# Designing an antibody against RanBP2

The target is the RanBD1 domain of the human E3 SUMO-protein ligase RanBP2.

Target sequence: YFEPVVPLPDLVEVSSGEENEQVVFSHRAKLYRYDKDVGQWKERGIGDIKILQNYDNKQVRIVMRRDQVLKLCANHRITPDMTLQNMKGTERVWLWTACDFADGERKVEHLAVRFKLQDVADSFKKIFDEAKTAQEK

Starting antibody Fv, numbered sequentially along each chain: VH: QITLKESGPTLVKPTQTLTLTCTVSGFSLTEYDVNWIRQPPGKALEWLGVIWFLGNTFYNAAFMSRLTITKDNSKNQVVLTMNNMDPVDTATYYCARTMLGLLDKTLDYWGQGTLVTVSS VL: DIQMTQSPSSLSASVGDRVTITCKASQDTEGIVAWYQQKPGKAPKLLIYDDEIRYTGVPDRFSGSGYGTDFTFTISSLQPEDIATYFCQQYSNFVITFGQGTKLEIK

Predicted complex (target, then binder):
């Protein structure tokens, strides 16, 4: 069996790689996931959280790798029904739910991202929403 | 009115087990996490551990071998048990509530504290 | 575990002075920092949470900030009632760690 060939003329395969995607947002952040069993947010990774747009089909996804090990801690599409919600008491944290593939299989995760700076958090929200709208077209 | 109050013995002999009770009012133990913190006289605060609102616990690694935190939601009580007390454990012991901020673990309400002296 | 190194350990200042206290984290884990005031014989009171947000009822003269591993607490104009020991606290991976405290006195 063989993997699908990417639509470009040269034989670039579509993989977990980012070679056919444009980085439309990238900034250092801390990612958390909600652990329902203990009712607590658990730290999931520190690194650059990215919003990537595919050059061909304009699909957008969130990708994040941990600084030290470079292992994925977020990998999922931004879907039209997905929304970022504020965490009460702070405007530097965004919450959302995603079907994430960072662990190599599909899992529904409740995620939070915290930015050190307010203007970075605002930029993430703005670019997330713009990328989502562009995808719908 | 949110309050926390520590109660229990003020004098403990070396090797004995300390048991302190934190009685809370004005909030539910089914919604808030409660922490134990101690402060030796004239020294820094030391976080001992937490019991989360769902009942799971997490302890400071330095104390986890002799520390147990339990609670009774219906009695509004959180109980600290610390085995094998030593004179270096002489401190004021506080219970404190974790503020409801999803990522913060800041302590918005504290009990008045109770001084526990460990001596022969 | 993250160590929080607080400086200075003691400080003497006049009413109206700007007072600055720092905490340094042993590692850059993007930890969340809070600041507490403790008056003699009393429990600590929360002043600042989430690095920079004033808790309800805390006067404007108290502020916090942080960058990398360095976190700063400032009293913009010291008042007589601000005599206390001040502590930073960080949180990371379920662990709470306190700085050793700064004793603030009025000249």
């Amino acid at each position: 069996y063989f993997e699908p060939v990417v639509p470009l003329p040269d034989l670039v395969e579509v993989s977990s790689g980012e070679e056919n995607e444009q980085v439309v947002f990238s900034h250092r952040a801390k990612l958390y996931r909600y652990d329902k069993d203990v009712g607590q947010w658990k730290e999931r990774g520190i690194g650059d959280i990215k919003i990537l747009q595919n050059y061909d089909n304009k699909q957008v996804r969130i990708v994040m790798r941990r600084d030290q090990v470079l292992k994925l801690c977020a990998n999922h599409r931004i879907t039209p029904d997905m929304t970022l919600q504020n965490m009460k008491g702070t405007e530097r944290v965004w919450l959302w739910t995603a079907c994430d593939f960072a662990d190599g299989e599909r899992k529904v995760e409740h995620l939070a991202v915290r930015f050190k700076l307010q203007d970075v958090a605002d930029s993430f929200k703005k670019i997330f929403d713009e990328a989502k709208t562009a995808q719908e077209k | 009115q949110i309050t926390l109050k520590e109660s229990g013995p003020t004098l403990v002999k070396p090797t004995q087990t300390l048991t302190l009770t934190c009685t809370v009012s004005g909030f539910s133990l089914t919604e808030y996490d409660v922490n134990w913190i101690r402060q030796p006289p004239g020294k820094a605060l030391e976080w001992l551990g937490v019991i989360w609102f769902l009942g799971n616990t997490f302890y400071n690694a330095a104390f986890m071998s002799r520390l147990t935190i339990t609670k009774d939601n219906s009695k509004n009580q959180v109980v600290l048990t610390m085995n094998n007390m030593d004179p270096v454990d002489t401190a004021t012991y506080y219970c404190a509530r974790t503020m409801l901020g999803l990522l913060d673990k800041t302590l918005d309400y504290w009990g008045q504290g109770t001084l526990v002296t460990v001596s022969s | 575990d993250i160590q929080m190194t607080q400086s200075p350990s003691s400080l003497s200042a006049s009413v109206g002075d700007r007072v600055t206290i720092t905490c340094k984290a042993s590692q850059d884990t993007e930890g969340i920092v809070a600041w507490y005031q403790q008056k003699p014989g009393k429990a600590p009171k929360l002043l600042i949470y989430d690095d920079e947000i004033r808790y309800t009822g805390v006067p404007d003269r108290f502020s916090g900030s942080g960058y990398g591993t360095d976190f700063t607490f400032t009293i913009s104009s010291l008042q007589p009632e601000d005599i206390a020991t001040y502590f930073c606290q960080q949180y990371s991976n379920f662990v709470i760690t306190f700085g050793q405290g700064t004793k603030l006195e009025i000249k």

All structures and effects of sequence changes here are computed predictions, not measurements.

## Mutant 1

Problem: Heavy-chain F53, in CDR-H2, rests on target G39. With F53L, is binding tightened or loosened?

Solution: Seemingly neither, as modelled. Leucine makes no steady contact, which suggests that the ring contributes little.

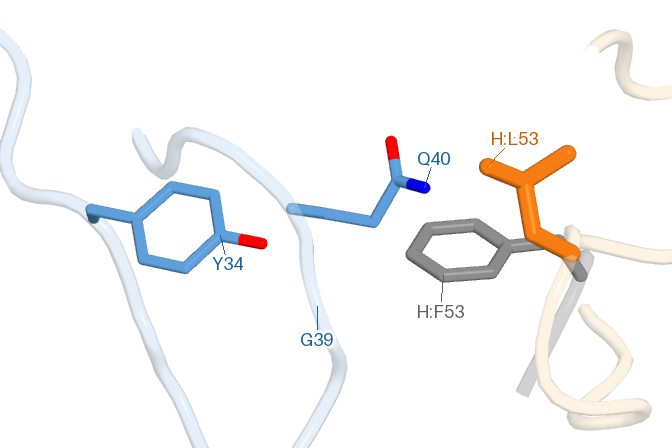
Heavy-chain F53L beside target Y34, G39 and Q40, with the old side chain gray, the new orange and the target's residues blue. Each close-up shows one of several predicted models, with close polar atoms joined by dashes; the discussion ignores those that don't recur across predictions.

## Mutant 2

Problem: Heavy-chain D33, in CDR-H1, hydrogen-bonds to target Q40. Would D33N outcompete the running best?

Solution: No, it is predicted to lose. Asparagine keeps the bond, but packing elsewhere against target R114 and Q40 lapses. The negative charge itself may matter.

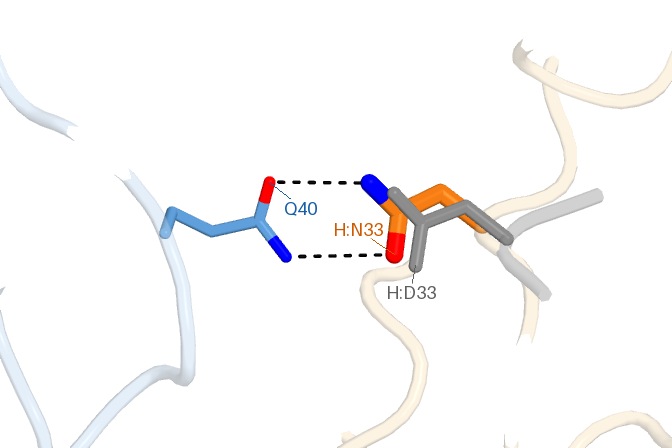
Heavy-chain D33N with target Q40.

## Mutant 3

Problem: Heavy-chain L102 grazes target M87; in light-chain CDR-L3, Y91 has no steady contact and S92 grazes target K30 and E43. Is heavy-chain L102Q with light-chain Y91S/S92L likely to hurt?

Solution: Yes, predicted binding suffers. Q102 hydrogen-bonds to target R92 and L92 meets target E43, but the pose shifts and the heavy chain loses contacts along target V38 to Q40, a possible cause.

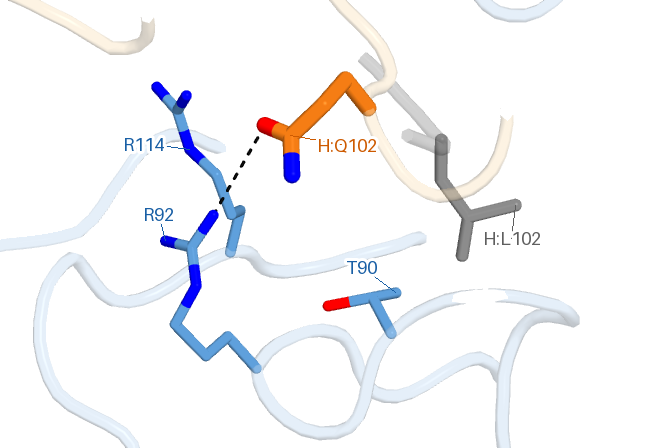
Heavy-chain L102Q with target T90, R92 and R114, the old binder laid onto the new pose.

## Mutant 4

Problem: Heavy-chain D104, in CDR-H3, has no steady partner. Does D104E make a weaker binder?

Solution: No, a stronger one in the prediction, and it becomes the running best. The extra methylene apparently lets the carboxylate salt-bridge to target K30 and hydrogen-bond to Y32, despite the target's acidic E43 nearby.

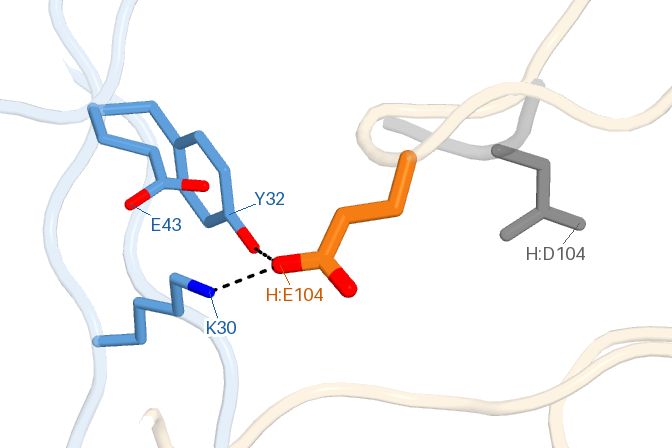
Heavy-chain D104E with target K30, Y32 and E43.

## Mutant 5

Problem: Heavy-chain F53 touches target G39, heavy-chain E104 holds target K30 and Y32, and light-chain T29 has a backbone hydrogen bond with K30. Does heavy-chain F53Q/E104M with light-chain T29I tighten or loosen binding?

Solution: Predicted binding loosens greatly. Q53 hydrogen-bonds to target G39 and Q40, and M104 lies against target R114, but losing both polar links to K30 probably outweighs these gains.

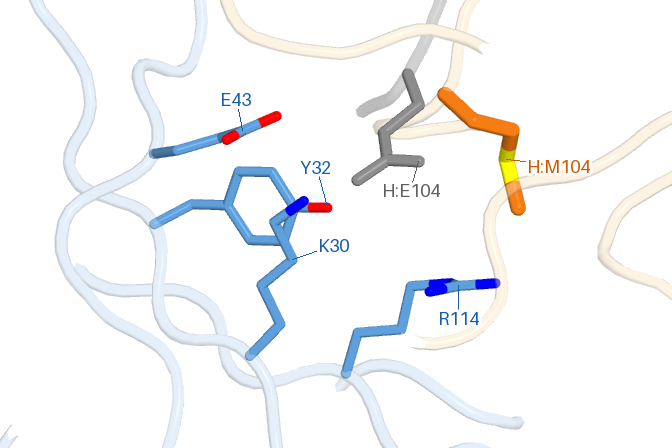
Heavy-chain E104M with target K30, Y32, E43 and R114.

## Mutant 6

Problem: Heavy-chain G101 skims target M87 and K88. In light-chain CDR-L1, T29 bonds to target K30, while E30 salt-bridges to target R28 and touches K30, I46 and R114. Would heavy-chain G101E with light-chain T29D/E30M outcompete the running best?

Solution: Yes, it is expected to, and all three replacements are kept. E101 leans on target K88, D29 adds a salt bridge to K30, and M30 extends the packing to target A29, F115 and K116. Any of these could contribute.

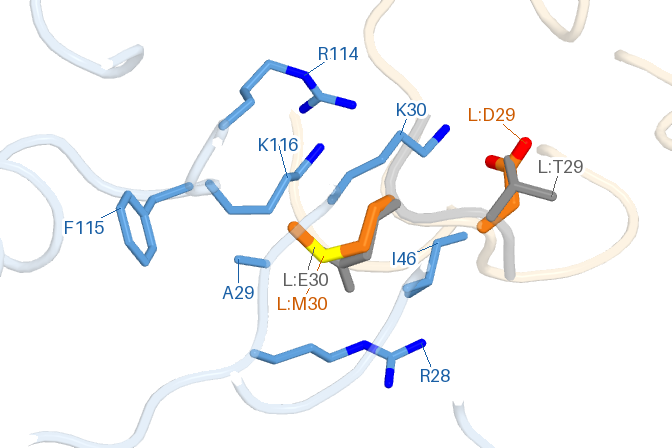
Light-chain T29D/E30M with target R28, A29, K30, I46 and R114 to K116.

## Mutant 7

Problem: Heavy-chain E104 now bridges target K30 and R114, light-chain M30 covers the patch around target I46, and light-chain N93 has a backbone bond with target E43. Is heavy-chain E104Y with light-chain M30W/N93A likely to hurt?

Solution: Yes, modelled binding weakens. W30 and A93 preserve their predecessors' contacts, whereas Y104 turns to target M87 and T90. Lost salt bridges, including that of light-chain D29, may be responsible.

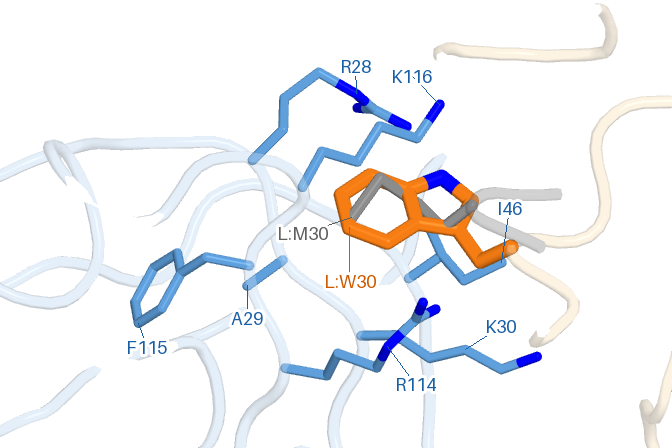
Light-chain M30W with target R28 to K30, I46 and R114 to K116.

## Mutant 8

Problem: Light-chain S92 only brushes target E43. Does S92L make a weaker binder?

Solution: No, predicted binding is about unchanged. Leucine hardly reaches target K30 and E43, so this position seems peripheral.

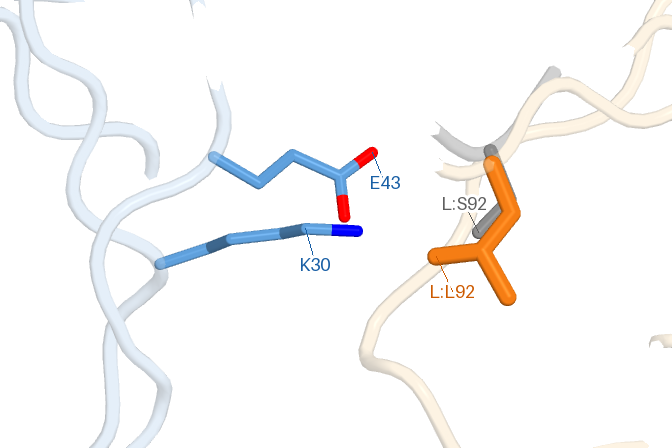
Light-chain S92L with target K30 and E43.

## Mutant 9

Problem: Heavy-chain L54 sits against target V38. With L54R, is binding tightened or loosened?

Solution: Neither, by the look of the prediction. Arginine keeps V38, adds target G39 and hydrogen-bonds to the target's K36 backbone. Why this brings no gain is unclear.

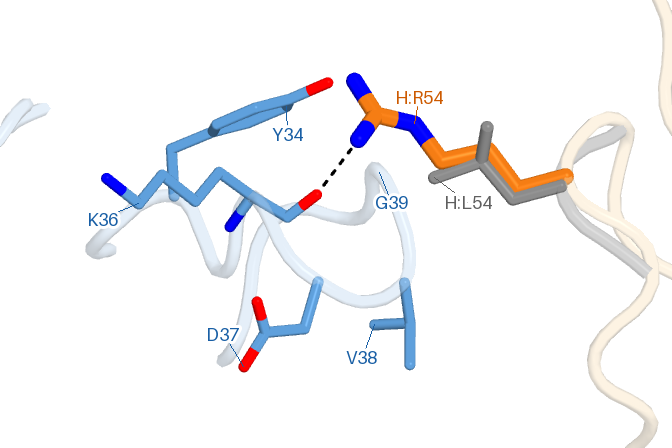
Heavy-chain L54R with target Y34 and K36 to G39.

## Mutant 10

Problem: Light-chain I32 packs against target R114. Would I32W outcompete the running best?

Solution: No, it is expected to lose. Tryptophan also reaches target R92, but its bulk may disturb its neighbours, which lose contacts with target Y32, T90 and K116.

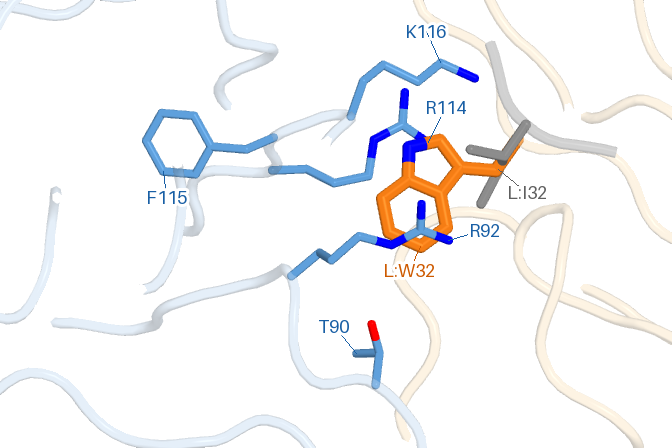
Light-chain I32W with target T90, R92 and R114 to K116.

## Mutant 11

Problem: Heavy-chain E104 and light-chain D29 both pair with target K30, and light-chain G31 has a backbone bond with target K116. Might heavy-chain E104D with light-chain D29I/G31S hurt?

Solution: No, the modelled interaction stays about level. Both K30 salt bridges go, but D104 holds target Y32 and R114, and S31 keeps the backbone bond. New packing by I29 against target I46 may compensate.

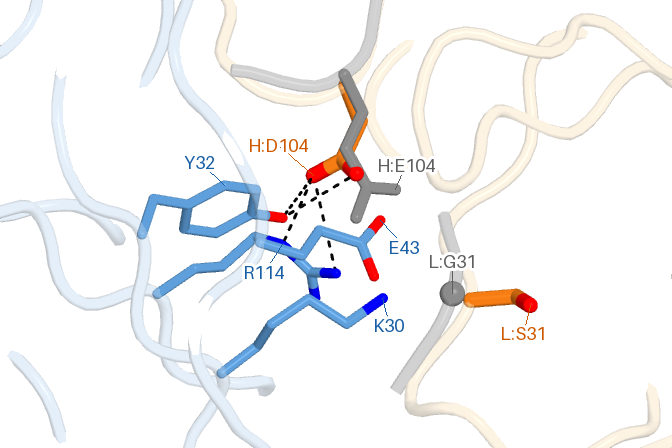
Heavy-chain E104D and light-chain G31S with target K30, Y32, E43 and R114.

## Mutant 12

Problem: Heavy-chain L54 and E101 touch target V38 and K88 respectively; light-chain I53, in CDR-L2, touches target T90. Does heavy-chain L54E/E101H with light-chain I53Y make a weaker binder?

Solution: Yes, weaker as computed. H101 keeps K88 and Y53 hydrogen-bonds to T90, but E54 leaves V38 and nearby heavy-chain contacts lapse. A carboxylate may suit that valine poorly.

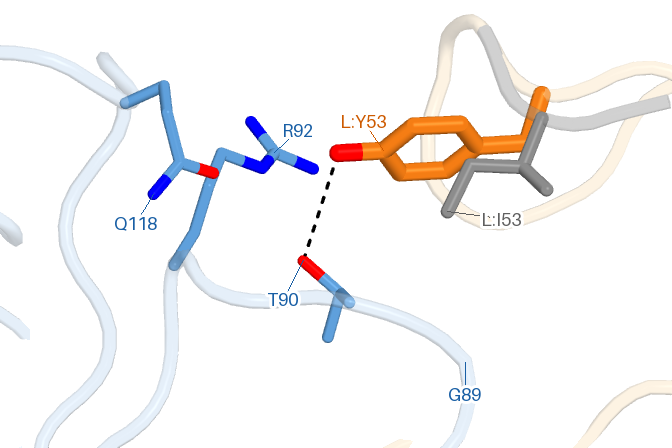
Light-chain I53Y with target G89, T90, R92 and Q118.

## Mutant 13

Problem: Heavy-chain W52 covers target V38 and Q40, heavy-chain E101 meets target K88, and light-chain G31 bonds to target K116. Does heavy-chain W52Q/E101W with light-chain G31D tighten or loosen binding?

Solution: It loosens in the prediction. D31 keeps the backbone bond, but Q52 gives up V38 and W101 scarcely reaches K88, so reduced packing is a plausible cause.

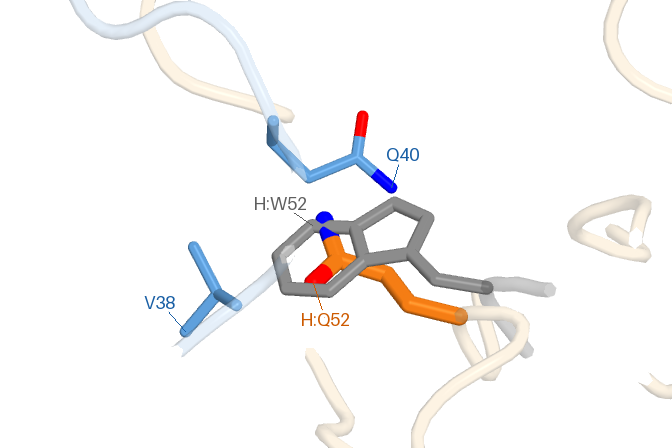
Heavy-chain W52Q with target V38 and Q40.

## Mutant 14

Problem: In heavy-chain CDR-H3, E101 meets target K88, L102 grazes target M87, and E104 holds target K30, Y32 and R114. Would E101G/L102Q/E104L outcompete the running best?

Solution: Plausibly not; they are predicted to be evenly matched. All three new residues make only glancing contact. The contacts do not explain this tolerance, but E104 is evidently dispensable in some settings.

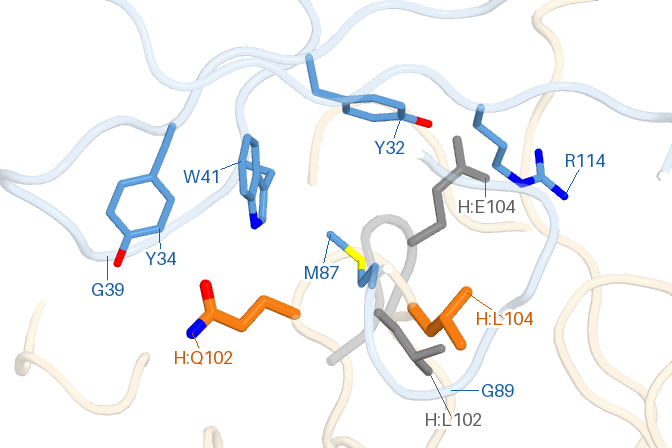
Heavy-chain L102Q/E104L with target Y32, Y34, G39, W41, M87, G89 and R114.

## Mutant 15

Problem: Light-chain I53 rests on target T90, while heavy-chain L102 and light-chain S92 skim target M87 and E43. Is heavy-chain L102Q with light-chain I53K/S92L likely to hurt?

Solution: No, it is predicted to help slightly, and becomes the running best. K53 still rests on T90, and the other two remain marginal. No new contact accounts for the gain.

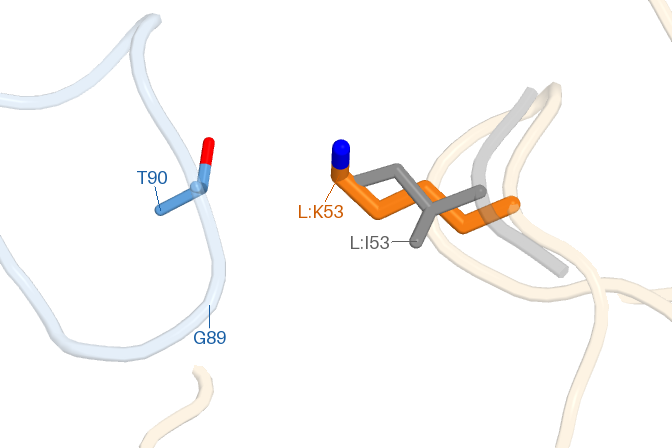
Light-chain I53K with target G89 and T90.

## Mutant 16

Problem: Light-chain I32 still lies against target R114. Does I32T make a weaker binder?

Solution: No, computed binding is much the same. Threonine retains the contact, so a compact, branched side chain seems sufficient.

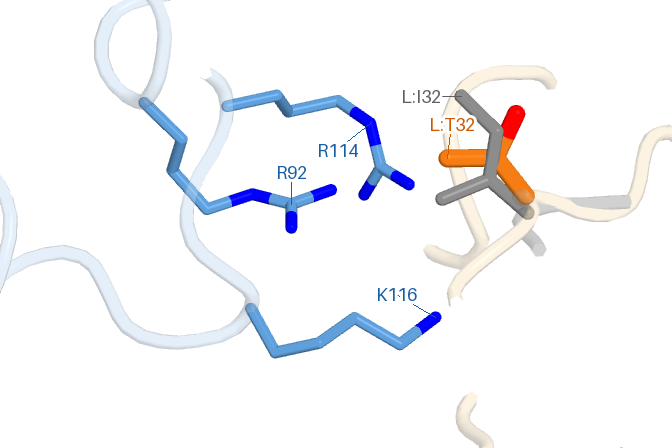
Light-chain I32T with target R92, R114 and K116.

## Mutant 17

Problem: Heavy-chain E104 and light-chain M30 and I32 all contact target R114, the first two also target K30. With heavy-chain E104F and light-chain M30V/I32E, is binding tightened or loosened?

Solution: Greatly loosened, as modelled. F104 packs against target Y32 and R114 without salt bridges, V30 misses target K30 and I46, and E32 hardly meets R114. These losses probably add up.

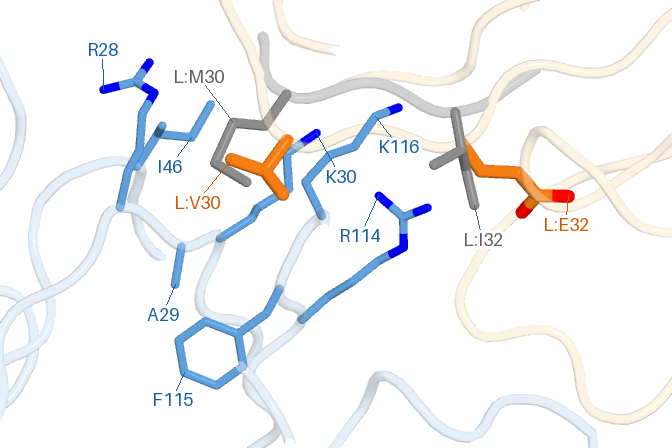
Light-chain M30V/I32E with target R28 to K30, I46 and R114 to K116.

## Mutant 18

Problem: Heavy-chain W52 and N56 touch target V38, and light-chain D29 salt-bridges to target K30. Would heavy-chain W52L/N56V with light-chain D29E outcompete the running best?

Solution: No, it is predicted to lose. L52 and V56 keep the same partners, while E29 loses the bridge and approaches target E43. Repulsion, or leucine's smaller surface, could be the cost.

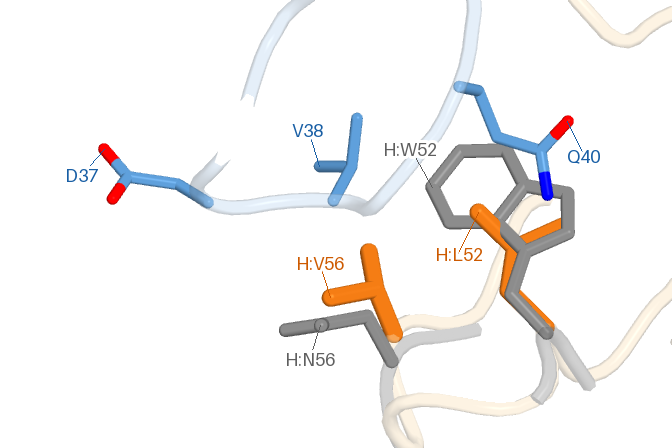
Heavy-chain W52L/N56V with target D37, V38 and Q40.

## What the target wants

The best design is mutant 15, predicted to bind far better than the start. It carries heavy-chain G101E/L102Q/D104E and light-chain T29D/E30M/I53K/S92L.

Final sequence: VH: QITLKESGPTLVKPTQTLTLTCTVSGFSLTEYDVNWIRQPPGKALEWLGVIWFLGNTFYNAAFMSRLTITKDNSKNQVVLTMNNMDPVDTATYYCARTMLEQLEKTLDYWGQGTLVTVSS VL: DIQMTQSPSSLSASVGDRVTITCKASQDDMGIVAWYQQKPGKAPKLLIYDDEKRYTGVPDRFSGSGYGTDFTFTISSLQPEDIATYFCQQYLNFVITFGQGTKLEIK

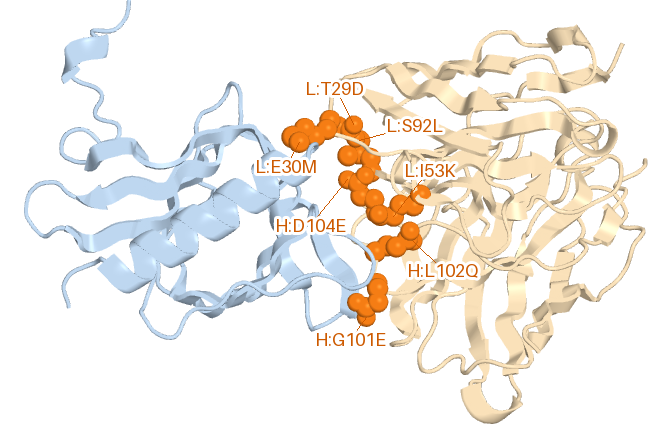
The final complex, target pale blue and binder pale orange, with side chains that differ from the start as orange spheres.

The predictions favor well-placed acids facing the target's basic residues: heavy-chain E104 at target K30 and R114, and light-chain D29, D50 and D51 at target K30, R92 and K116 respectively. Among these, only E104 has its benefit isolated, and even there aspartate or leucine is tolerated alongside other replacements. Heavy-chain D33 is preferred to asparagine at target Q40.

For packing, the favored design keeps heavy-chain W52 over target V38 and Q40, and the never-varied heavy-chain L103 among target Y32, W41, M87 and V93. It places the long, nonpolar light-chain M30 across the patch around target I46, and a compact residue at light-chain 32 against target R114.

The predictions disfavor tryptophan at light-chain 32. Less certainly, since these come only in combinations, they disfavor methionine or aromatics at heavy-chain 104, smaller residues at heavy-chain 52, and an acid at heavy-chain 54.